The target was a lysozyme inhibitor LprI family protein from Eubacteriales, possibly a single domain of it, and the binder was an 81-residue minibinder. The structures and the direction of every binding change were computed, and none was confirmed by measurement.

Target sequence: MKNIVTSNKDFNKLFVNNPIDKAYLAEMEKATSTADMIKVNEKYTKLWQTEIDSGYKKLLAKAPESKKKSYQKRQERWVKGTPDDLKKIAEKAQSAGAMAQLEASGETMEFYRERAAAIYKNLFTHDPKFTYAYSAKK

Starting design: MSVEEAKEKLEKYLNLAQDVAEKVKKGGTIDDEEEHILAKAIFHFNNYVSLAGDEDVSDEIKEAYRVFLEVLELISEESDS

Computed backbone of the complex, before any changes:
């Protein structure tokens, strides 16, 4: 799991303790096979995709009007570039074995996690008390 | 997780993975449990490096990781055949 460090130190302190990462590490610790580790990565890929969607909606709701177009353009560019970025991840994991699948699934999760963090960094500047979509009881 | 806890978990899996890595380097085949030990070692290495920072990781740990990457490449070649 990558350490995400931004220019905003207060956001970094908040995000390092996010509940999604905590749950991910706990599930990876409990995994008893490489196949289970892949499934954890796939689960958290979906959870981070949910955070992107939820966080982006909150960002547009809280952002000043002068910044909404910039955030929208960045999101559109990210969506447009996603297929090529995912293809590069798949090409790095050229072998068909379980270890290559584990690496690719981990990089895929990190790809979405990094985008969610970028959205939440911007949201934090407009709403420092923002909430995640994730609930630990689910 | 503290840097110290992450280091302890990494050292545990490096110890468990030592015999597995040597077996693969000698051309041996590994089972699913042995493969999982390698996967855990790599997972804990990446987590530890993320928390400690590249500059604070000992040369001993970096060398162990380099050996594991070599082992991963050998396993990948067998899967392709």
């Amino acid at each position: 799991m990558k350490n995400i460090v931004t220019s905003n130190k207060d956001f970094n302190k908040l995000f390092v303790n996010n509940p999604i990462d905590k749950a991910y590490l706990a599930e990876m610790e409990k995994a008893t096979s490489t196949a289970d580790m892949i499934k954890v990565n796939e689960k958290y890929t979906k959870l981070w995709q949910t955070e992107i969607d939820s966080g982006y909606k909150k960002l547009l709701a809280k952002a000043p009007e002068s910044k909404k177009k910039s955030y929208q353009k960045r999101q559109e560019r990210w969506v447009k570039g996603t297929p090529d970025d995912l293809k590069k991840i798949a090409e790095k994991a050229q072998s068909a074995g379980a270890m290559a699948q584990l690496e690719a699934s981990g990089e895929t999760m990190e790809f979405y996690r990094e985008r969610a963090a970028a959205i939440y960094k911007n949201l934090f500047t407009h709403d420092p008390k923002f909430t995640y979509a994730y609930s630990a009881k689910k | 997780m503290s840097v110290e806890e992450a280091k302890e978990k990494l050292e545990k899996y490096l110890n468990l993975a030592q015999d597995v890595a040597e077996k693969v380097k000698k051309g041996g085949t590994i089972d699913d449990e042995e493969e999982h030990i390698l996967a855990k070692a790599i997972f804990h290495f990446n987590n530890y490096v993320s928390l400690a920072g590249d500059e604070d990781v000992s040369d001993e740990i970096k060398e162990a990781y380099r050996v594991f990457l070599e082992v991963l490449e050998l396993i990948s070649e067998e899967s392709d055949s």

The binder sat on the target mainly through helix 2. Its H36 and K40 hydrogen-bonded to the target's backbone in the stretch from E29 to T34, while its A39 and F43 lay against a nonpolar surface formed by target L25, M28 and M37. Farther along, binder S50 hydrogen-bonded to the target's N-terminal backbone. From helix 1, K9 formed a salt bridge with target E29, and from helix 3, L72 rested on target M99. All mutations below were made in the binder.

## Variant 1

K9E + E35R + L38I + N46D changed the salt-bridge partner of target E29, the glutamate lying on target M99, and residues that only grazed target M99 and M1, respectively.

The target was predicted to be held more weakly, and the starting design remained the running best. No reliable pose emerged. Placing an acid opposite target E29 was a plausible cause, but the mutations could not be separated.

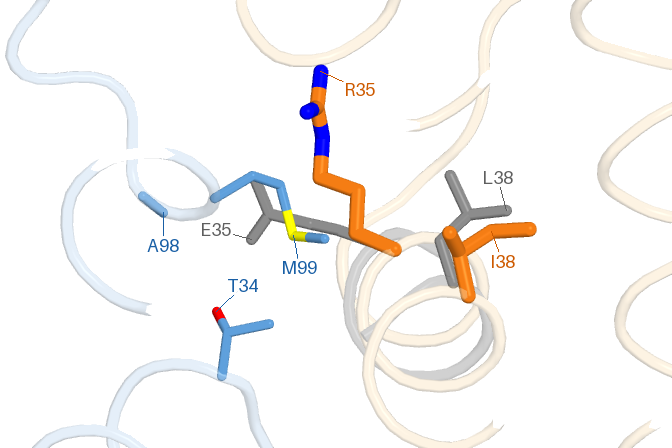
E35R and L38I near target T34, A98 and M99, with old side chains in gray, new ones in orange and target residues in blue. The close-ups each come from a single predicted structure, whose polar contacts are dashed; only those that persist from model to model count as bonds in the text.

## Variant 2

S79I put a branched hydrophobe in a binder loop, where serine had only brushed target G97.

The computed effect on binding was about neutral, and the mutation was not kept. Isoleucine made the same glancing contact, suggesting that it found little surface to bury.

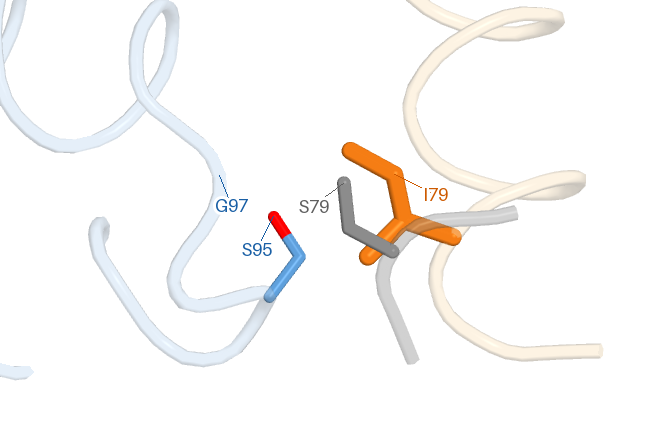
S79I with target S95 and G97.

## Variant 3

In L38I + A39G + S50D + L72M, the old L38, A39 and L72 all touched target M99, L38 only faintly, and A39 also met target M37. S50 hydrogen-bonded to the backbone of target M1 and N3.

Affinity was estimated to be lower than that of the running best, which stood. The complex could not be modelled with confidence. Glycine can loosen a helix, and aspartate lacks serine's hydrogen-bond donor, but neither was tested alone.

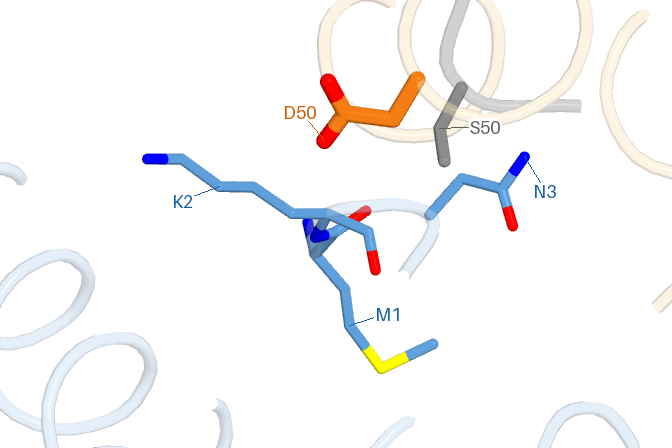
S50D with target M1, K2 and N3.

## Variant 4

H36A removed a ring that hydrogen-bonded to the backbone of target A31 and T34 and pressed against target T32, S33 and M37.

The predicted verdict for binding was a large improvement, and this became the running best. Alanine kept only the packing on target T32 and S33. Elsewhere, binder M1 reached target L25, K12 formed a salt bridge with target E29, and Y13 hydrogen-bonded to that same glutamate. Some packing by binder K9, E35 and F43 was lost. The histidine had probably propped the binder away from the target loop, so that trimming it let helix 1 settle closer, which seemed worth more than the ring's hydrogen bonds.

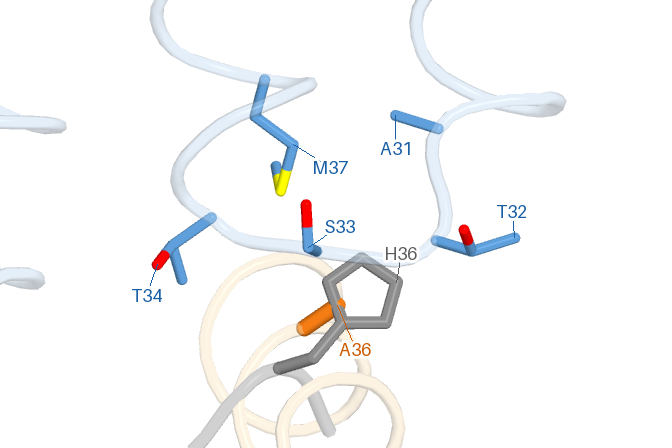
H36A with target A31, T32, S33, T34 and M37.

## Variant 5

K9E, this time alone, reversed the charge of a lysine paired with target E29.

The model had the target held less tightly, and the mutation was dropped. The new glutamate sat close to target E29, probably replacing attraction with repulsion. Contacts shifted elsewhere too, with binder I42 and L72 gaining target M99 and A39 losing it.

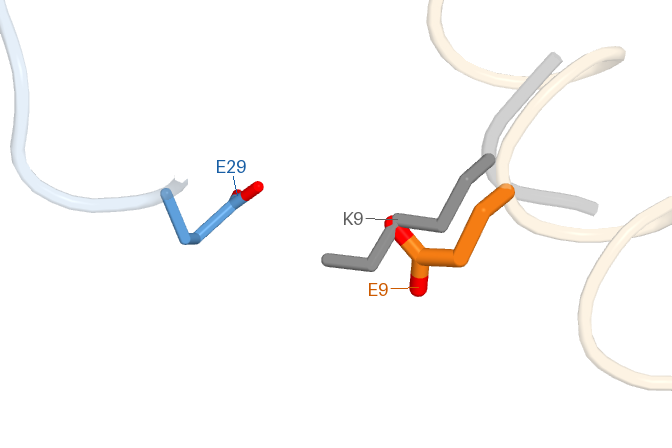
K9E with target E29.

## Variant 6

K9I replaced the same salt-bridging lysine with an uncharged side chain.

This was computed to be unfavorable for binding and was not adopted. Isoleucine found no lasting contact, while binder M1 left target L25 and binder N47 lost a hydrogen bond to the backbone of target M1. Since both an acid and a hydrophobe fell short, the salt bridge itself appeared to matter.

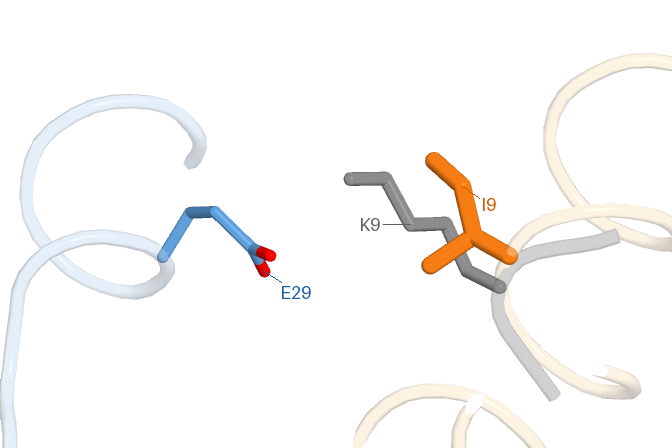
K9I with target E29.

## Variant 7

A36V enlarged the alanine that lay against target T32 and S33.

Estimated affinity fell far below that of the running best, so alanine stayed. Valine touched the same residues, and binder L72 gained target M99, so the contacts did not explain the drop. Taken with the histidine result, it suggested very little room here. Valine's branched side chain also suits a helix less well than alanine's methyl group.

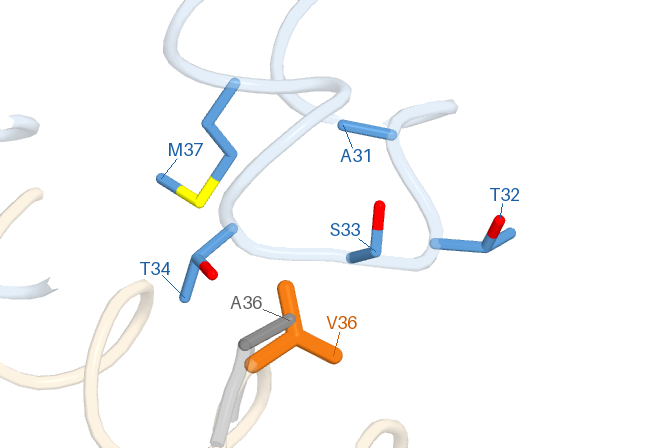
A36V with the target stretch from A31 to T34, and M37.

## Variant 8

M1V + Y13R + A36D + K40Y altered residues touching target L25, E29 and the T32–S33 loop, respectively, along with the lysine that bonded to the backbone of target E29 and A31 and lay on M37.

The prediction was a severe impairment of binding, and the running best was unchanged. There was no trustworthy pose. Aspartate at the apparently cramped position 36 and the loss of lysine's backbone bonds were both suspects.

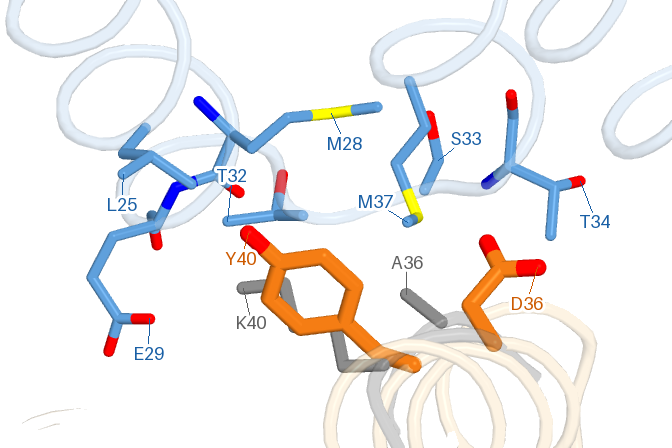
A36D and K40Y, with the variant laid onto the earlier design's pose, near target M28, E29, T32, S33 and M37.

## Variant 9

L51Y placed an aromatic ring on helix 2, where leucine had touched only target N3.

The target was predicted to be held more tightly, making this the running best. Tyrosine spread across target M1, K2 and N3 and hydrogen-bonded to target R113 and the backbone of K2. Binder M1 gained packing on target M1 and a backbone-to-backbone hydrogen bond with target V16, while binder K40 added a bond to the backbone of target M28. Binder E35 lost its bond to target T34, and A39 came off target M99. The broad ring probably gave the target's N-terminus more surface to settle on.

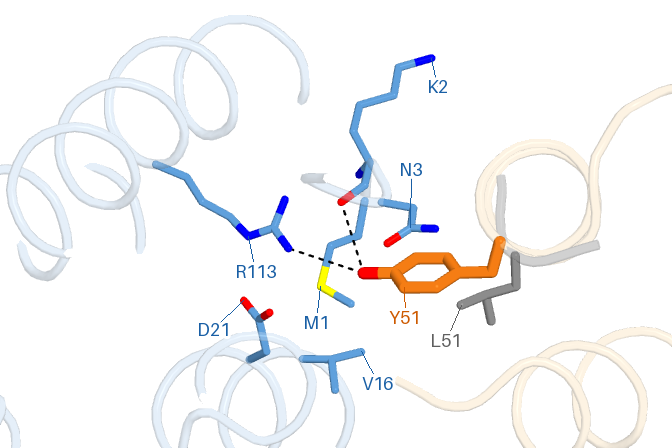
L51Y with target M1, K2, N3, V16 and R113.

## Variant 10

S50L exchanged a serine that hydrogen-bonded to the backbone of target N3 for a larger, nonpolar residue.

The modelled effect on binding was strongly unfavorable, and serine was retained. Leucine lay against target M1 and N3 but could not supply the hydrogen bond. Binder M1 also lost its contacts with target M1 and V16. The extra bulk may have displaced the target's N-terminus while leaving a backbone group without its partner.

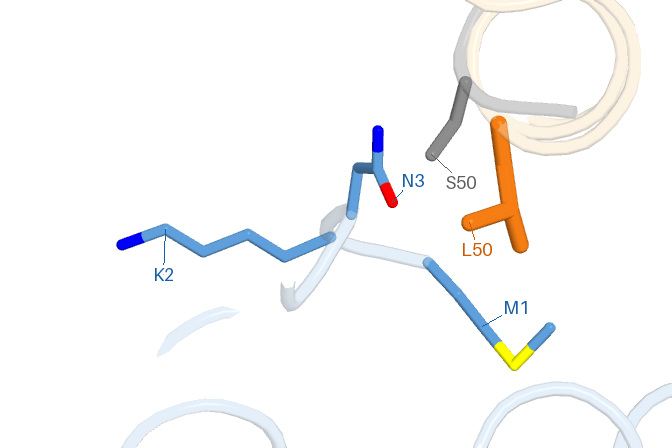
S50L, with the old binder laid onto the new pose, beside target M1, K2 and N3.

## Variant 11

S76D added a negative charge to helix 3, at a serine that just reached target G97.

Affinity was estimated to be close to that of the running best, which stayed in place. Aspartate skimmed target G97, A98 and M99, none of which offered a complementary charge.

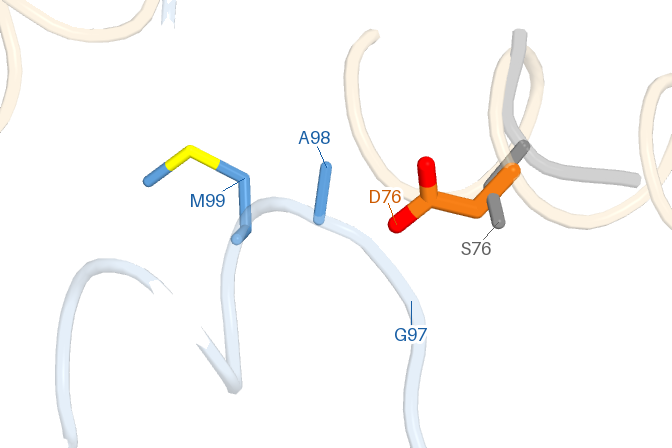
S76D with target G97, A98 and M99.

## Variant 12

In M1L + E5D + Y13H + E33L, the old methionine touched target M1, V16 and L25, and E5 had no stable partner. Y13 both bonded to and lay against target E29, and E33 rested on target T32.

The computed verdict was impaired binding, and the set was discarded. The leucines preserved the earlier contacts, and aspartate remained unengaged. Histidine kept the hydrogen bond to target E29 but not the packing, and binder K40 lost its bond to the backbone of target M28. Either loss could have contributed.

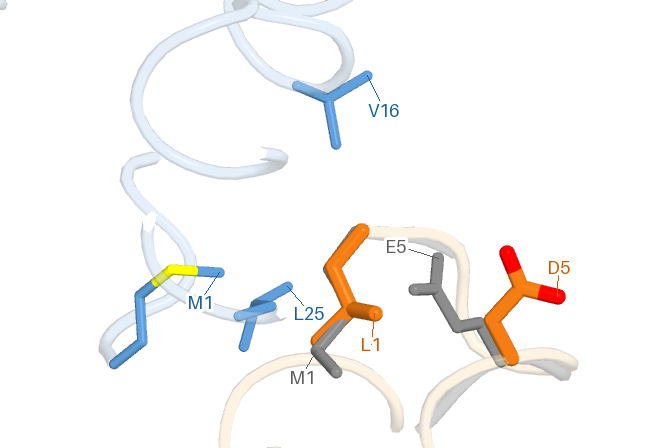
M1L and E5D with target M1, V16 and L25.

## Variant 13

E34Q + N47I + E70A + L72M changed two glutamates with no regular target contact, an asparagine bonded to the backbone of target M1, and the leucine on target M99.

A tighter hold on the target was predicted, and the whole set was carried forward as the running best. I47 packed against target M1, M72 stayed on target M99, and Q34 and A70 remained out of contact. Binder Y51 lost its hydrogen bonds, and binder M1 came off target M1. Nonpolar contact at position 47 may have helped, as might less negative charge near target E29, but no mutation could be credited individually.

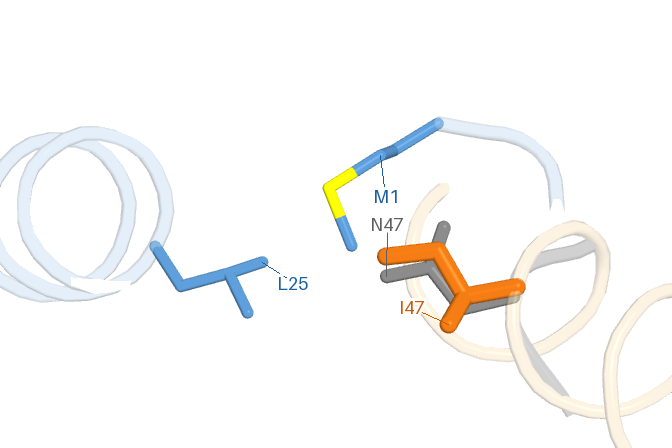
N47I with target M1 and L25.

## Variant 14

Y51L restored the original leucine in place of the ring covering target M1, K2 and N3.

The reversal was predicted to be unfavorable, so tyrosine stayed. Leucine reached only target N3, binder I47 lost target M1, and binder M1 lost its bond to target V16. Because tyrosine was preferred even without its own hydrogen bonds, its breadth seemed important for organizing this end of the interface.

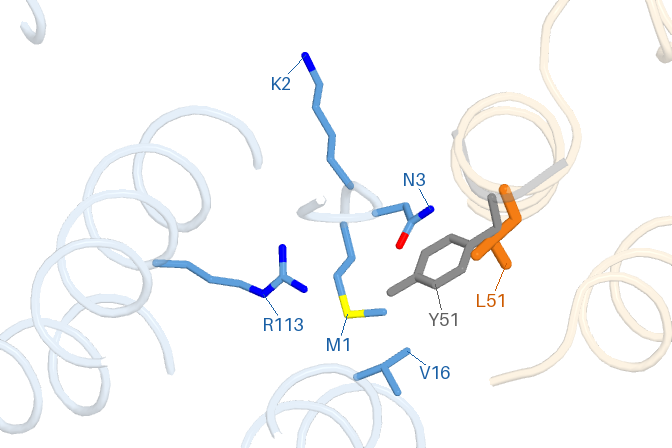
Y51L with target M1, K2, N3, V16 and R113.

## Variant 15

D19S removed a charge from a helix 1 position with no persistent target contact.

Estimated affinity was about that of the running best, and the mutation was left out. Serine made no steady contact either, as suited a position outside the interface.

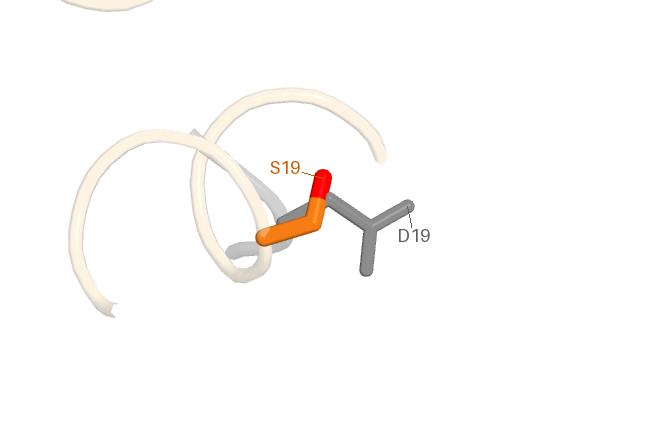
D19S, with no target residue near enough to be drawn.

## Variant 16

S76D was tried again on the newer running best, where serine still only grazed target G97.

The predicted verdict was again essentially no change, and serine remained. Aspartate now packed against target G97, but closer contact with a glycine at the rim apparently added little.

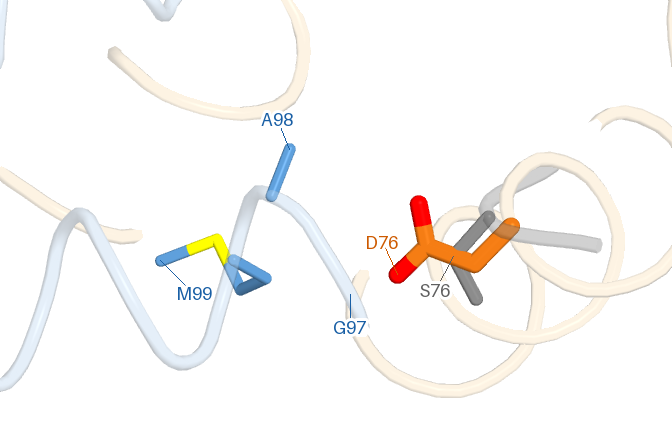
S76D in the newer design, with target G97, A98 and M99.

## Variant 17

Y13A + E35L + I42L + S76I replaced the residues that hydrogen-bonded to and lay against target E29 and T34, respectively, an isoleucine on target M99, and the serine near target G97.

The target was expected to be held more weakly, and none of these was kept. A13 and I76 had no steady contact, and L42 scarcely reached target M99. L35 packed on target T34 and M99 but could not hydrogen-bond. The lost polar contacts and looser fit at position 42 probably outweighed that added packing.

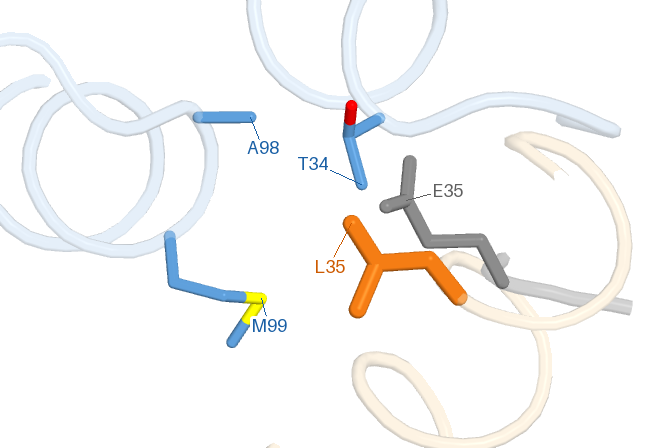
E35L with target T34, A98 and M99.

## Variant 18

Y65I replaced a helix 3 tyrosine that had no consistent contact with the target.

Binding was computed to be about the same, and the running best stood. Isoleucine likewise stayed clear of the target, so the interface was probably undisturbed.

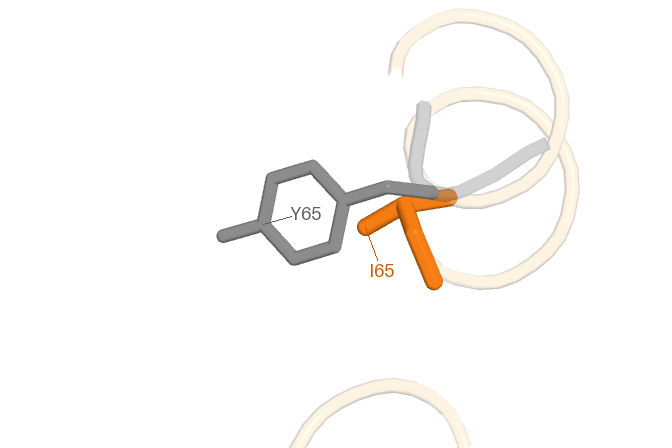
Y65I, with no target residue within drawing range.

## Variant 19

M1I + E33K + Y51I + S76K changed the methionine touching target V16 and L25, the tyrosine across the target's N-terminus, and residues 33 and 76, which brushed target T32 and G97.

Affinity was estimated to be lower than that of the running best, and the variant was set aside. The lysines packed on target T32 and G97. I1 kept target L25 but lost the backbone bond to V16, and I51 reached only target N3. This resembled Y51L and pointed toward loss of the ring, although the other mutations may have contributed.

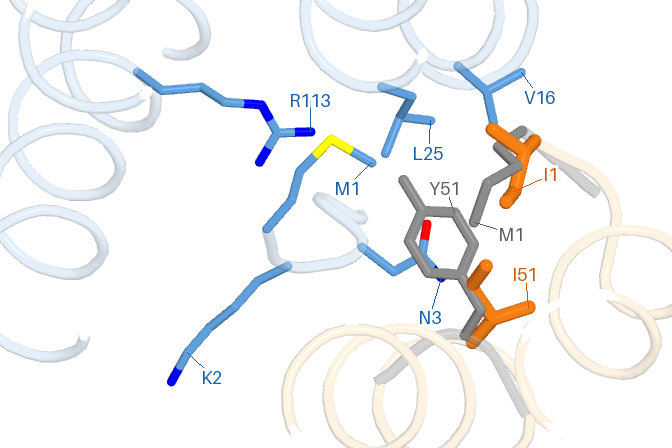
Y51I and M1I with target M1, K2, N3, V16 and L25.

## What the predictions favored

The overall best was variant 13, carrying E34Q + H36A + N47I + L51Y + E70A + L72M. It was predicted to bind far better than the starting design, with a confidently modelled interface.

Final design: MSVEEAKEKLEKYLNLAQDVAEKVKKGGTIDDEQEAILAKAIFHFNIYVSYAGDEDVSDEIKEAYRVFLAVMELISEESDS

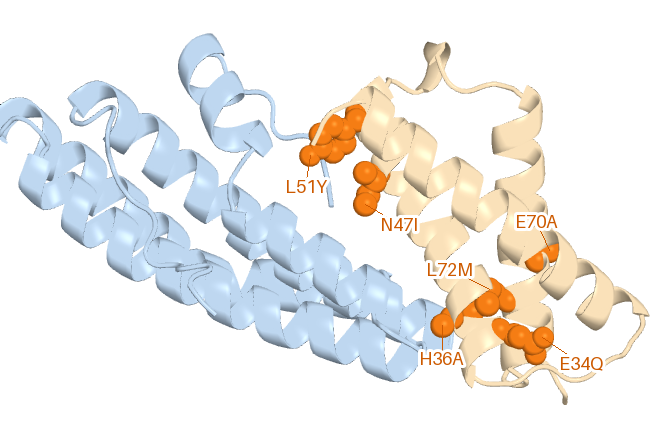
The final complex, with the target in pale blue, the binder in pale orange and side chains that differ from the start as orange spheres.

The predictions favored a helix lying close to the target's T32–S33 loop, with a very small side chain, alanine, at binder position 36. Nonpolar A39 and F43 met target M37, with F43 also covering target Y24, L25 and M28, and I42 and M72 rested on target M99. Binder K40 bonded to the target's backbone and E35 to target T34, although these positions were never tested singly.

Opposite target E29, the predictions favored a positive charge at binder position 9, accompanied by K12 and Y13. At the target's N-terminus, they favored a small hydrogen-bonding residue at 50 and a broad aromatic at 51, with nonpolar I47 alongside and binder M1 reaching target V16 and L25.

The changes to avoid, by these predictions, were extra bulk at 36, an acid or hydrophobe at 9, leucine at 50 and an aliphatic residue in place of the ring at 51. The single substitutions at 19, 65, 76 and 79, on or beyond the rim, made little predicted difference to binding.